Interviewer: The target is a HIRAN domain-containing protein from Bacillota: MTKTTKSRLMTIANKLVGKGYNRRTAMLKAWVIAKAERLSVRIAGTSFNRRQSVLKAMESKPAVLKLKHESTNAADRNAVSLWAFPEGAKGFYRIGYLPKAVAYVIAPLLDKGETLSLDRLNIIDTNTAGFKLGARLMLAV

The starting antibody Fv, with heavy (HC) and light (LC) chains each numbered sequentially, is: VH: QITLKESGPTLVKPTQTLTLTCTFSGFSLNKLNIGVSWIRQPPGKALEWLASIYWYDLKVYNPSLKSRLTVTKDTSKNQVVLTMTNMDPVDTATYYCARNLDLPFDYWGQGTLVTVSS VL: DIQMTQSPSSLSTSVGDRVTITCRASQDIDDFLAWYQQKPGKAPKLLIYDADILHSGVASRFSGSGSGTDFTFTISSLQPEDVATYFCQQGLRIVPTFGQGTKLEIK

In silico complex, binder last:
């Protein structure tokens, strides 16, 4: 890690600590923002029935992905939803949301029209009653 | 910088097969939100989407033309190839390749006019 | 297929005027709408996506709004270089579909 990259990392991390993140979380977010590596995140809100049907289709089919900042979301103005378009489907369907801490960082980037890399989506078995599926997204800035 | 360029024949006879190649640079088809599409525009008319291709050979075709269209890619050459069979004079149009960013087509080639006539 | 209907089909106005173009989708498309500018003999250029997000490098006089089925594109103060045809496009469903275009001219 170069001196310049380390300095950028620390500047971003300190700003995030000032916004209320603990130091470990702030360093991880700063590391992603400084384009140091890909970030793997668990997608929230996948338990709804419609989203489960889409996730099940994606176990066997590739899909196009899109992140959207839902700036009018009453629960969180930084909410960032994940949409999926599996092969053979009629179009994009919302399958869940980024975690709040990640959305806080990502939403402004989307508003500026910056392109994010969506590198991989893994469908995971949550081992909950009813065999509910989850998802893990790998992204980079 | 992101660029795309269409290449192929500009004159095709009815019933022949059209093959167009899109050569692009500044990005790769290795992300789940990036694709390459073919769109055409008959003279003076609206744009019509033909096909898209994404990572892992995910392909989507306009249903009204699906039996006539094939899209393939060579990621090592940054190329996407469109094949359209049984060309007809009504298929005369400017053919564009464009990059999908999720849904919108954020970068376009200059287009190539393909005329279908005897 | 989702049909996209633009209004007006053509518009002639003066430099400095506010320009408004509307686009209606035949079905709810949330905010999966893009606006393009196309000058004669050129490829379309993306201006706005997700109904209201300016693409990188696009002038701030361009804006978009709307959701569901009714969308509006606005040029706050028309410039001579804005003479072009403008298209909307939905991308929610399997077949991306375009409006027929609005030709914008200066008086």
């Amino acid at each position: 890690m170069t001196k310049t990259t380390k300095s950028r990392l620390m500047t971003i991390a300190n700003k995030l600590v000032g916004k209320g993140y603990n130091r470990r979380t702030a360093m991880l977010k700063a590391w992603v923002i400084a384009k140091a590596e890909r970030l793997s995140v668990r997608i929230a809100g996948t338990s709804f029935n419609r989203r489960q049907s889409v996730l099940k289709a994606m176990e066997s089919k590739p899909a196009v992905l899109k992140l959207k900042h839902e700036s009018t979301n009453a629960a969180d103005r930084n909410a960032v939803s994940l949409w999926a378009f599996p092969e053979g489907a009629k179009g994009f369907y919302r399958i869940g949301y980024l975690p709040k801490a990640v959305a806080y960082v990502i939403a402004p980037l989307l508003d500026k029209g910056e392109t994010l890399s969506l590198d991989r989506l893994n469908i995971i078995d949550t081992n909950t009653a009813g065999f509910k599926l989850g998802a893990r997204l790998m992204l980079a800035v | 910088q992101i660029t795309l360029k269409e290449s192929g024949p500009t004159l095709v006879k009815p019933t022949q097969t059209l093959t167009l190649t899109c050569t692009f640079s500044g990005f790769s088809l290795n992300k789940l939100n990036i694709g390459v599409s073919w769109i055409r525009q008959p003279p003076g008319k609206a744009l019509e989407w033909l096909a898209s291709i994404y990572w892992y050979d995910l392909k989507v075709y306009n249903p009204s033309l699906k039996s006539r269209l094939t899209v393939t890619k060579d990621t090592s050459k940054n190329q996407v190839v469109l094949t359209m069979t049984n060309m007809d004079p009504v298929d005369t149009a400017t053919y564009y390749c464009a990059r999908n960013l999720d849904l919108p087509f954020d970068y376009w080639g200059q287009g190539t006019l393909v005329t279908v006539s005897s | 297929d989702i049909q996209m209907t633009q209004s007006p089909s053509s518009l002639s106005t003066s430099v400095g005027d506010r320009v408004t173009i509307t686009c209606r989708a035949s079905q709810d498309i949330d905010d999966f709408l893009a606006w393009y500018q196309q000058k004669p003999g050129k490829a379309p250029k993306l201006l706005i996506y997700d109904a209201d997000i300016l693409h990188s490098g696009v002038a701030s006089r361009f804006s978009g709004s709307g959701s569901g089925t009714d969308f509006t594109f606005t040029i706050s103060s028309l410039q001579p270089e804005d003479v072009a045809t403008y298209f909307c496009q939905q991308g929610l469903r399997i077949v991306p579909t375009f409006g027929q275009g609005t030709k914008l001219e200066i008086k």

Designer: All structures and binding changes here are computational predictions, not experimental observations.

Interviewer: What happens with LC Phe32 to Leu and LC Tyr49 to Gly?

Designer: Predicted binding is reduced, so the start remains the baseline. LC Phe32 lies against target Lys66, Lys68, Trp83 and Phe92, and LC Tyr49 against target Gly113. Losing aromatic surface may be the cost, but the mutant cannot be placed reliably on the target.

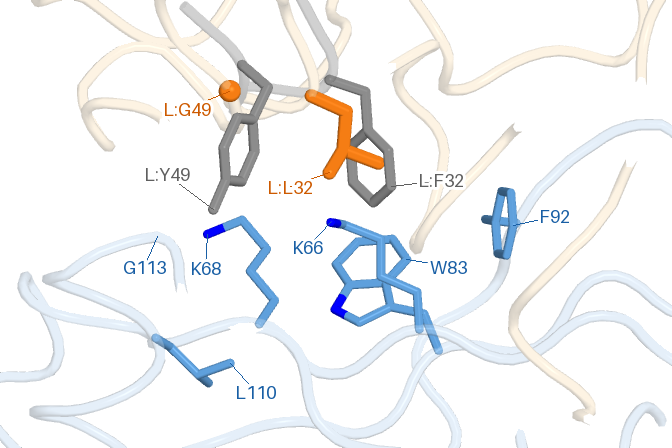
LC Phe32 to Leu and LC Tyr49 to Gly, old side chains gray and new orange, with target Lys66, Trp83, Phe92 and Gly113 in blue. Here and below, any dashes link polar atoms that lie close in one sampled model; the discussion ignores those that don't recur across predictions.

Interviewer: And HC Leu58 to Phe with LC Asp31 to Trp?

Designer: This mutant underperforms in silico. Originally, HC Leu58 meets target Pro62, Ala63 and Glu87, while LC Asp31 forms a salt bridge with target Lys68. Tryptophan cannot supply that charge, though the new structure is too uncertain to establish a cause.

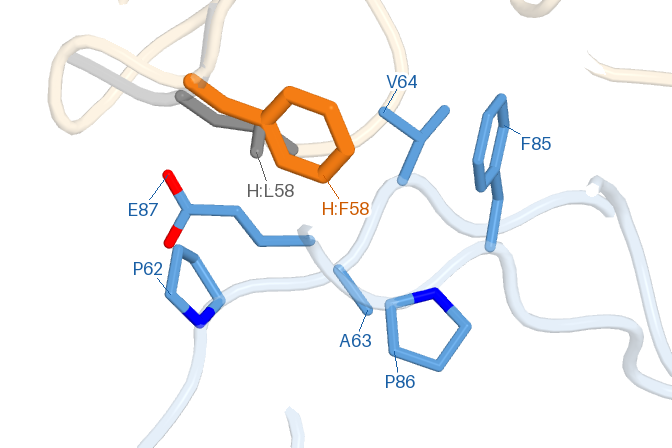
HC Leu58 to Phe, near target Pro62, Ala63 and Glu87.

Interviewer: What about HC Trp55 to Tyr with HC Leu58 to Met?

Designer: Computed binding goes up sharply, making this the baseline. HC Met58 keeps leucine's contacts and adds target Val64, suggesting that a flexible, nonpolar chain suits this patch. HC position 55 loses only a faint contact with target Asp119. Elsewhere, LC Tyr49 gains a hydrogen bond to the target Gly113 backbone, and LC Asp50 replaces LC Asp30 in pairing with target Lys68. Neither substitution can be credited alone.

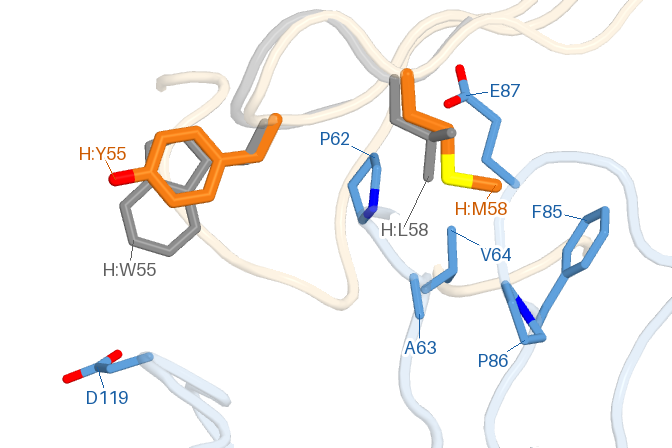
HC Trp55 to Tyr and HC Leu58 to Met, near target Pro62, Val64, Glu87 and Asp119.

Interviewer: How do HC Leu103 to Asn and LC Ile94 to Ser fare?

Designer: Predicted binding is improved, and both carry forward. HC position 103 still touches target Phe92. LC Ser94 packs less against target Lys90 but keeps their backbone hydrogen bond and the contact with target Phe85. HC Asp102 trades its salt bridge with target Lys66 for a hydrogen bond from its backbone. These shifts do not clearly explain the gain.

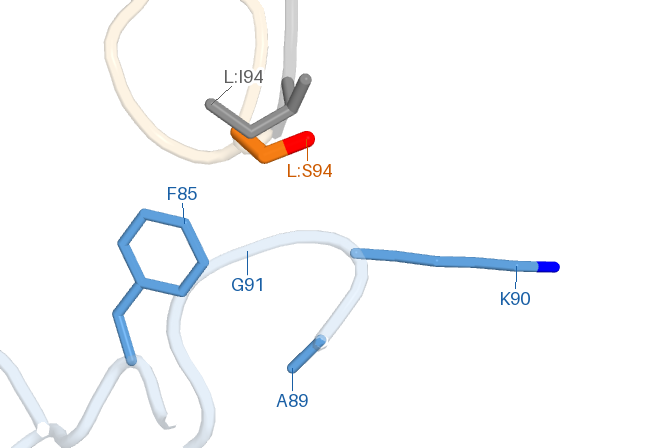
LC Ile94 to Ser, near target Phe85 and Lys90.

Interviewer: And HC Tyr55 to Ala with HC Asp102 to Gly?

Designer: The mutant outperforms the baseline in silico and replaces it. HC Tyr55 only grazes target Asp119, so alanine sacrifices little. HC Gly102 gives up aspartate's contacts with target Lys66, and its neighbours lose packing on target Thr115 and Phe92. Glycine might relieve loop strain, but the contacts leave the improvement unexplained.

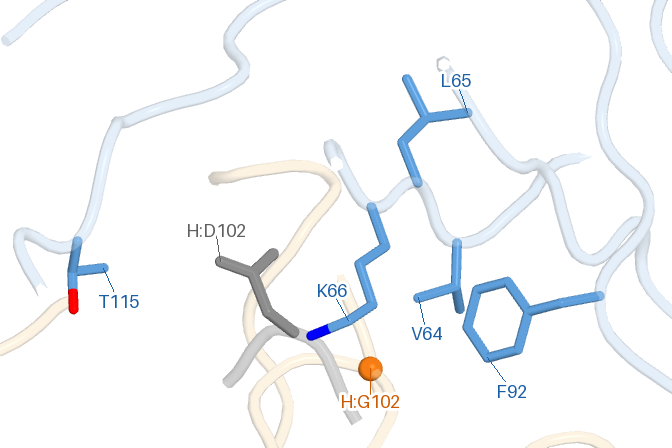
HC Asp102 to Gly, near target Val64, Lys66 and Phe92.

Interviewer: What comes of LC Ile53 to Val and LC Arg93 to Gly?

Designer: Predicted binding is essentially unchanged, and the baseline stays. Before and after, LC position 53 merely brushes target Leu110 and Asp111, as LC position 93 does target Lys90 and Gly91. Both side chains appear peripheral.

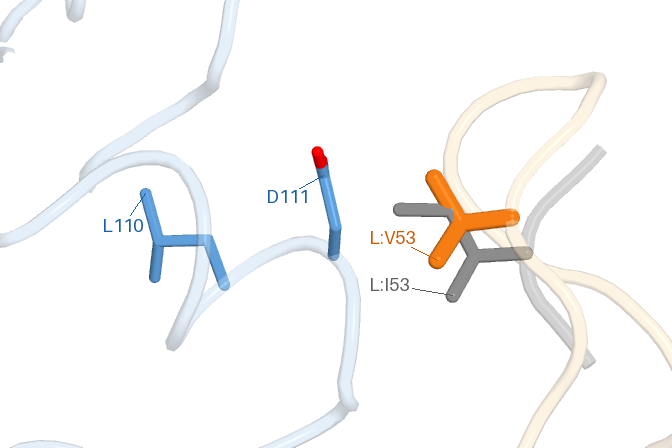
LC Ile53 to Val, near target Leu110 and Asp111.

Interviewer: How about HC Tyr54 to Lys with LC Tyr49 to Phe?

Designer: That is predicted to be severely damaging. HC position 54 still meets target Val64, and LC Phe49 settles against target Gly113, but HC Val60 loses target Phe85. A charge replacing a ring beside this hydrophobic patch is a plausible cause, though the substitutions are not separated.

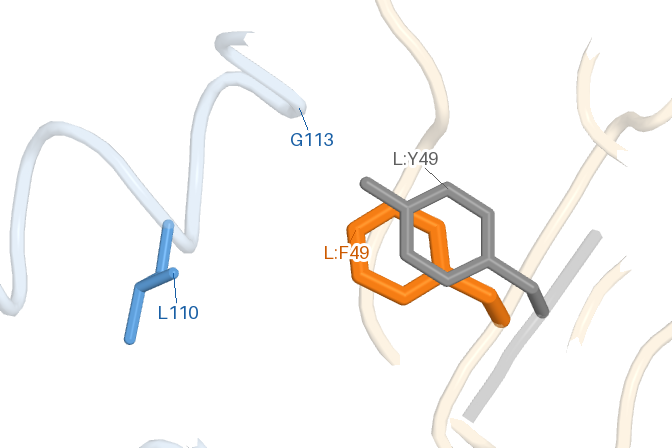
LC Tyr49 to Phe, near target Leu110 and Gly113.

Interviewer: And HC Asn33 to Thr with HC Tyr56 to Ile?

Designer: Computed binding goes down. HC Asn33 hydrogen-bonds to the backbone of target Leu116 and Leu118, whereas threonine offers only packing. Neighbouring HC Leu32 also loses its backbone bonds to target Leu65 and Leu118. HC Ile56 makes firmer contact with target Pro62, Ala63 and Val64, apparently without compensating.

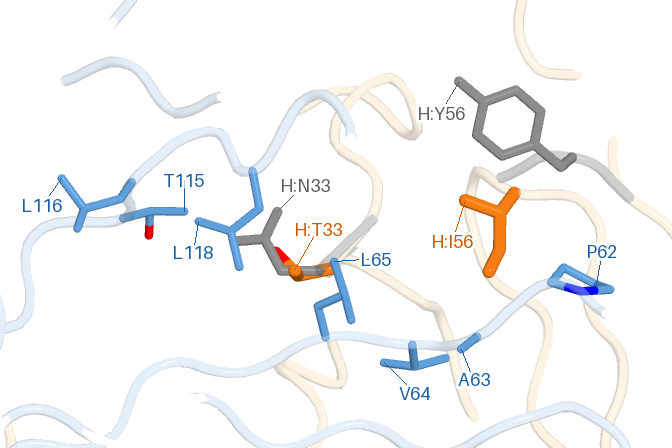
HC Asn33 to Thr and HC Tyr56 to Ile, near target Pro62, Val64, Leu116 and Leu118.

Interviewer: What about HC Asn33 to Tyr with HC Asp57 to His?

Designer: It is inferior by the score. HC Tyr33 rests on target Thr115, Ser117 and Leu118 without asparagine's hydrogen bonds, and HC Leu32 loses its bond to target Leu118. HC position 57 skims target Glu87 either way. Both mutants at HC position 33 suggest that the target's exposed backbone prefers a small amide partner.

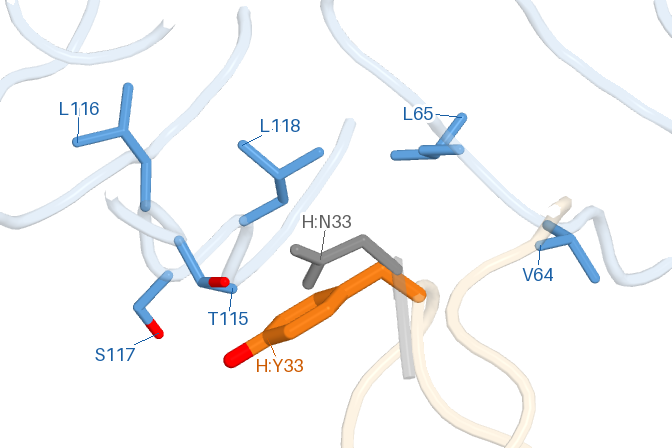
HC Asn33 to Tyr, near target Thr115, Ser117 and Leu118.

Interviewer: How do HC Leu32 to Ile and LC Tyr49 to Thr compare?

Designer: They are predicted to be tolerated, but are not carried forward. HC Ile32 preserves the backbone bonds to target Leu65 and Leu118 and the surrounding packing. LC Thr49 loses only marginal contacts with target Leu110 and Gly113. That ring seems dispensable, pointing to HC Lys54 as the likelier cause of the earlier steep drop.

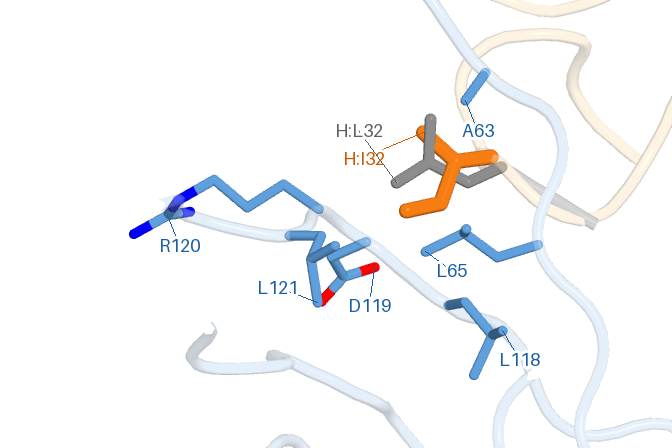
HC Leu32 to Ile, near target Leu65, Leu118 and Arg120.

Interviewer: And HC Leu32 to Met with HC Arg99 to His?

Designer: Computed binding holds about level, leaving the baseline in place. HC Met32 shifts some packing from target Leu118 to Leu121 while retaining the backbone bonds, which may matter more than exact side-chain shape. HC His99 loses just a glancing contact with target Thr115.

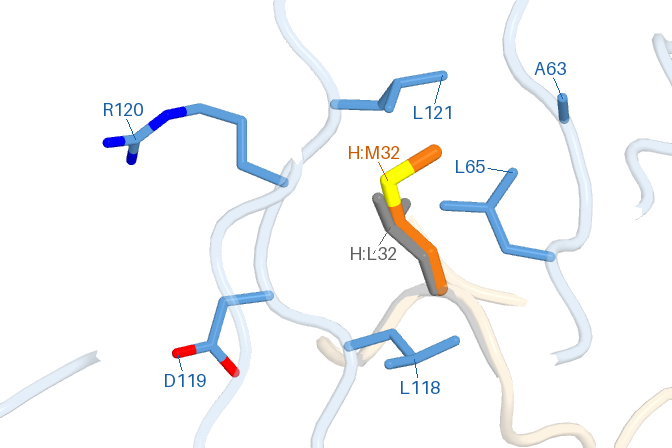
HC Leu32 to Met, near target Leu65, Leu118 and Leu121.

Interviewer: What follows from HC Ile34 to Thr and LC Ser94 to Glu?

Designer: The mutant is comparable by the score and is not kept. Neither residue at HC position 34 consistently reaches the target. LC Glu94 loses packing against target Phe85 and Lys90 but keeps the backbone bond to the latter, as isoleucine and serine do, which may explain the tolerance.

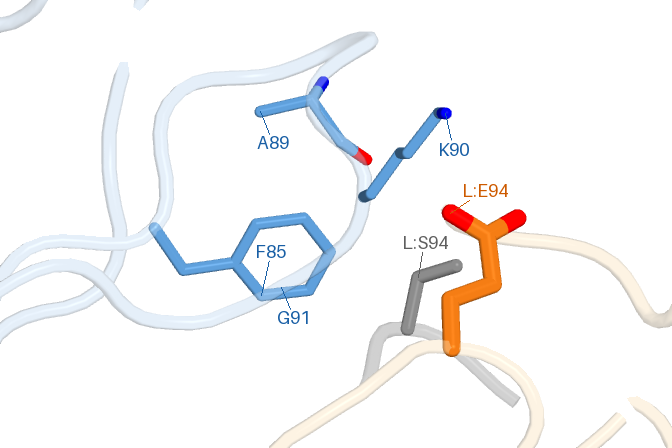
LC Ser94 to Glu, near target Phe85 and Lys90.

Interviewer: What about LC Asp50 to Trp with LC Leu92 to Phe?

Designer: Predicted binding is reduced. LC Trp50 replaces salt bridges to target Lys66 and Lys68 with packing alone. LC Phe92 keeps the backbone bond to target Phe92 but no longer nestles against it, and LC Asp30 loses target Trp83 and Arg94. Lost charge pairing probably contributes, though either substitution could be responsible.

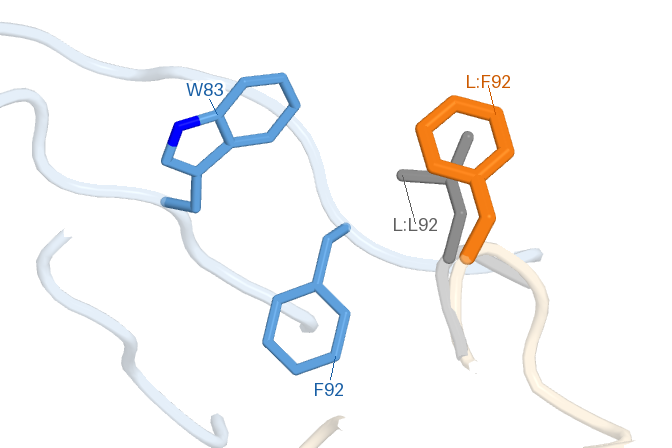
LC Leu92 to Phe, near target Trp83 and Phe92.

Interviewer: And HC Met58 to Arg with LC Leu92 to Lys?

Designer: This pair underperforms in silico. HC Arg58 hydrogen-bonds to the backbone of target Phe85 and Pro86, but forfeits methionine's packing on target Ala63, Val64 and Phe85, plausibly a poor trade on a nonpolar surface. LC Lys92 retains leucine's contacts, yet LC Asp30 again loses its partners, so the cause may be shared.

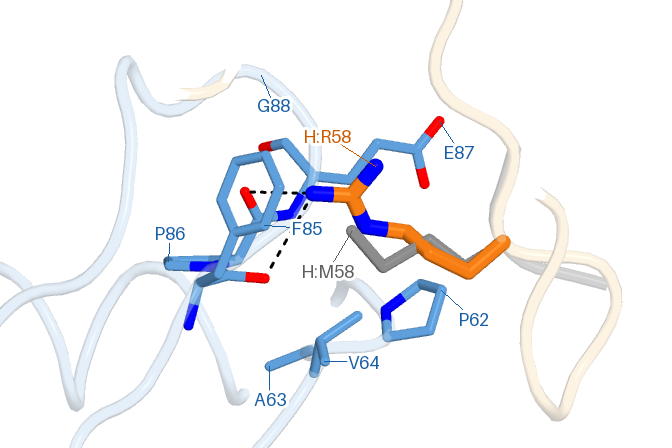
HC Met58 to Arg, near target Ala63, Val64, Phe85 and Pro86.

Interviewer: Which design ranks highest overall?

Designer: The baseline carrying HC Ala55, Met58, Gly102 and Asn103 with LC Ser94. Its predicted binding is far better than the start's, and its interface is confidently modelled: VH: QITLKESGPTLVKPTQTLTLTCTFSGFSLNKLNIGVSWIRQPPGKALEWLASIYAYDMKVYNPSLKSRLTVTKDTSKNQVVLTMTNMDPVDTATYYCARNLGNPFDYWGQGTLVTVSS VL: DIQMTQSPSSLSTSVGDRVTITCRASQDIDDFLAWYQQKPGKAPKLLIYDADILHSGVASRFSGSGSGTDFTFTISSLQPEDVATYFCQQGLRSVPTFGQGTKLEIK

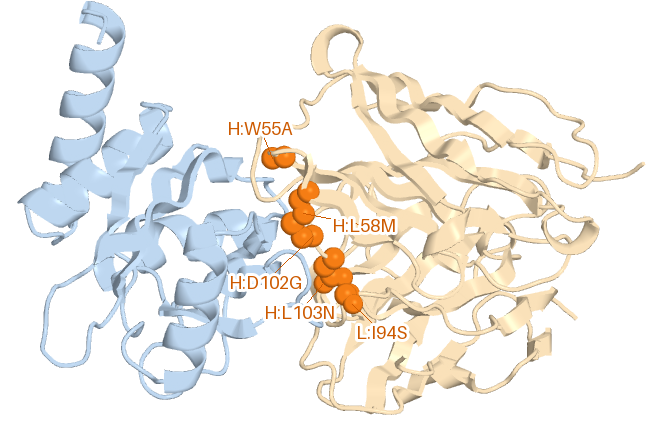
The whole final complex, target pale blue and binder pale orange, with side chains that differ from the start as orange spheres.

Interviewer: What does this target want from a binder?

Designer: The predictions favor backbone pairing with target Leu65 and Leu118 through a hydrophobic residue at HC position 32, with HC Asn33 adding side-chain hydrogen bonds. Around target Val64 and Phe85, they favor aromatic HC Tyr54 and flexible, nonpolar HC Met58. Target Lys66, Lys68 and Arg94 are matched by acidic LC Asp30, Asp31 and Asp50, while aromatic LC Phe32 covers target Trp83 and Phe92. LC positions 92 and 94 add backbone bonds, and small residues suffice at HC positions 55 and 102.

Because the substitutions come in pairs, individual preferences remain inferences. The predictions argue against positive charge at HC positions 54 and 58, replacing HC Asn33, shrinking LC Phe32, or exchanging LC Asp31 or Asp50 for bulky aromatics.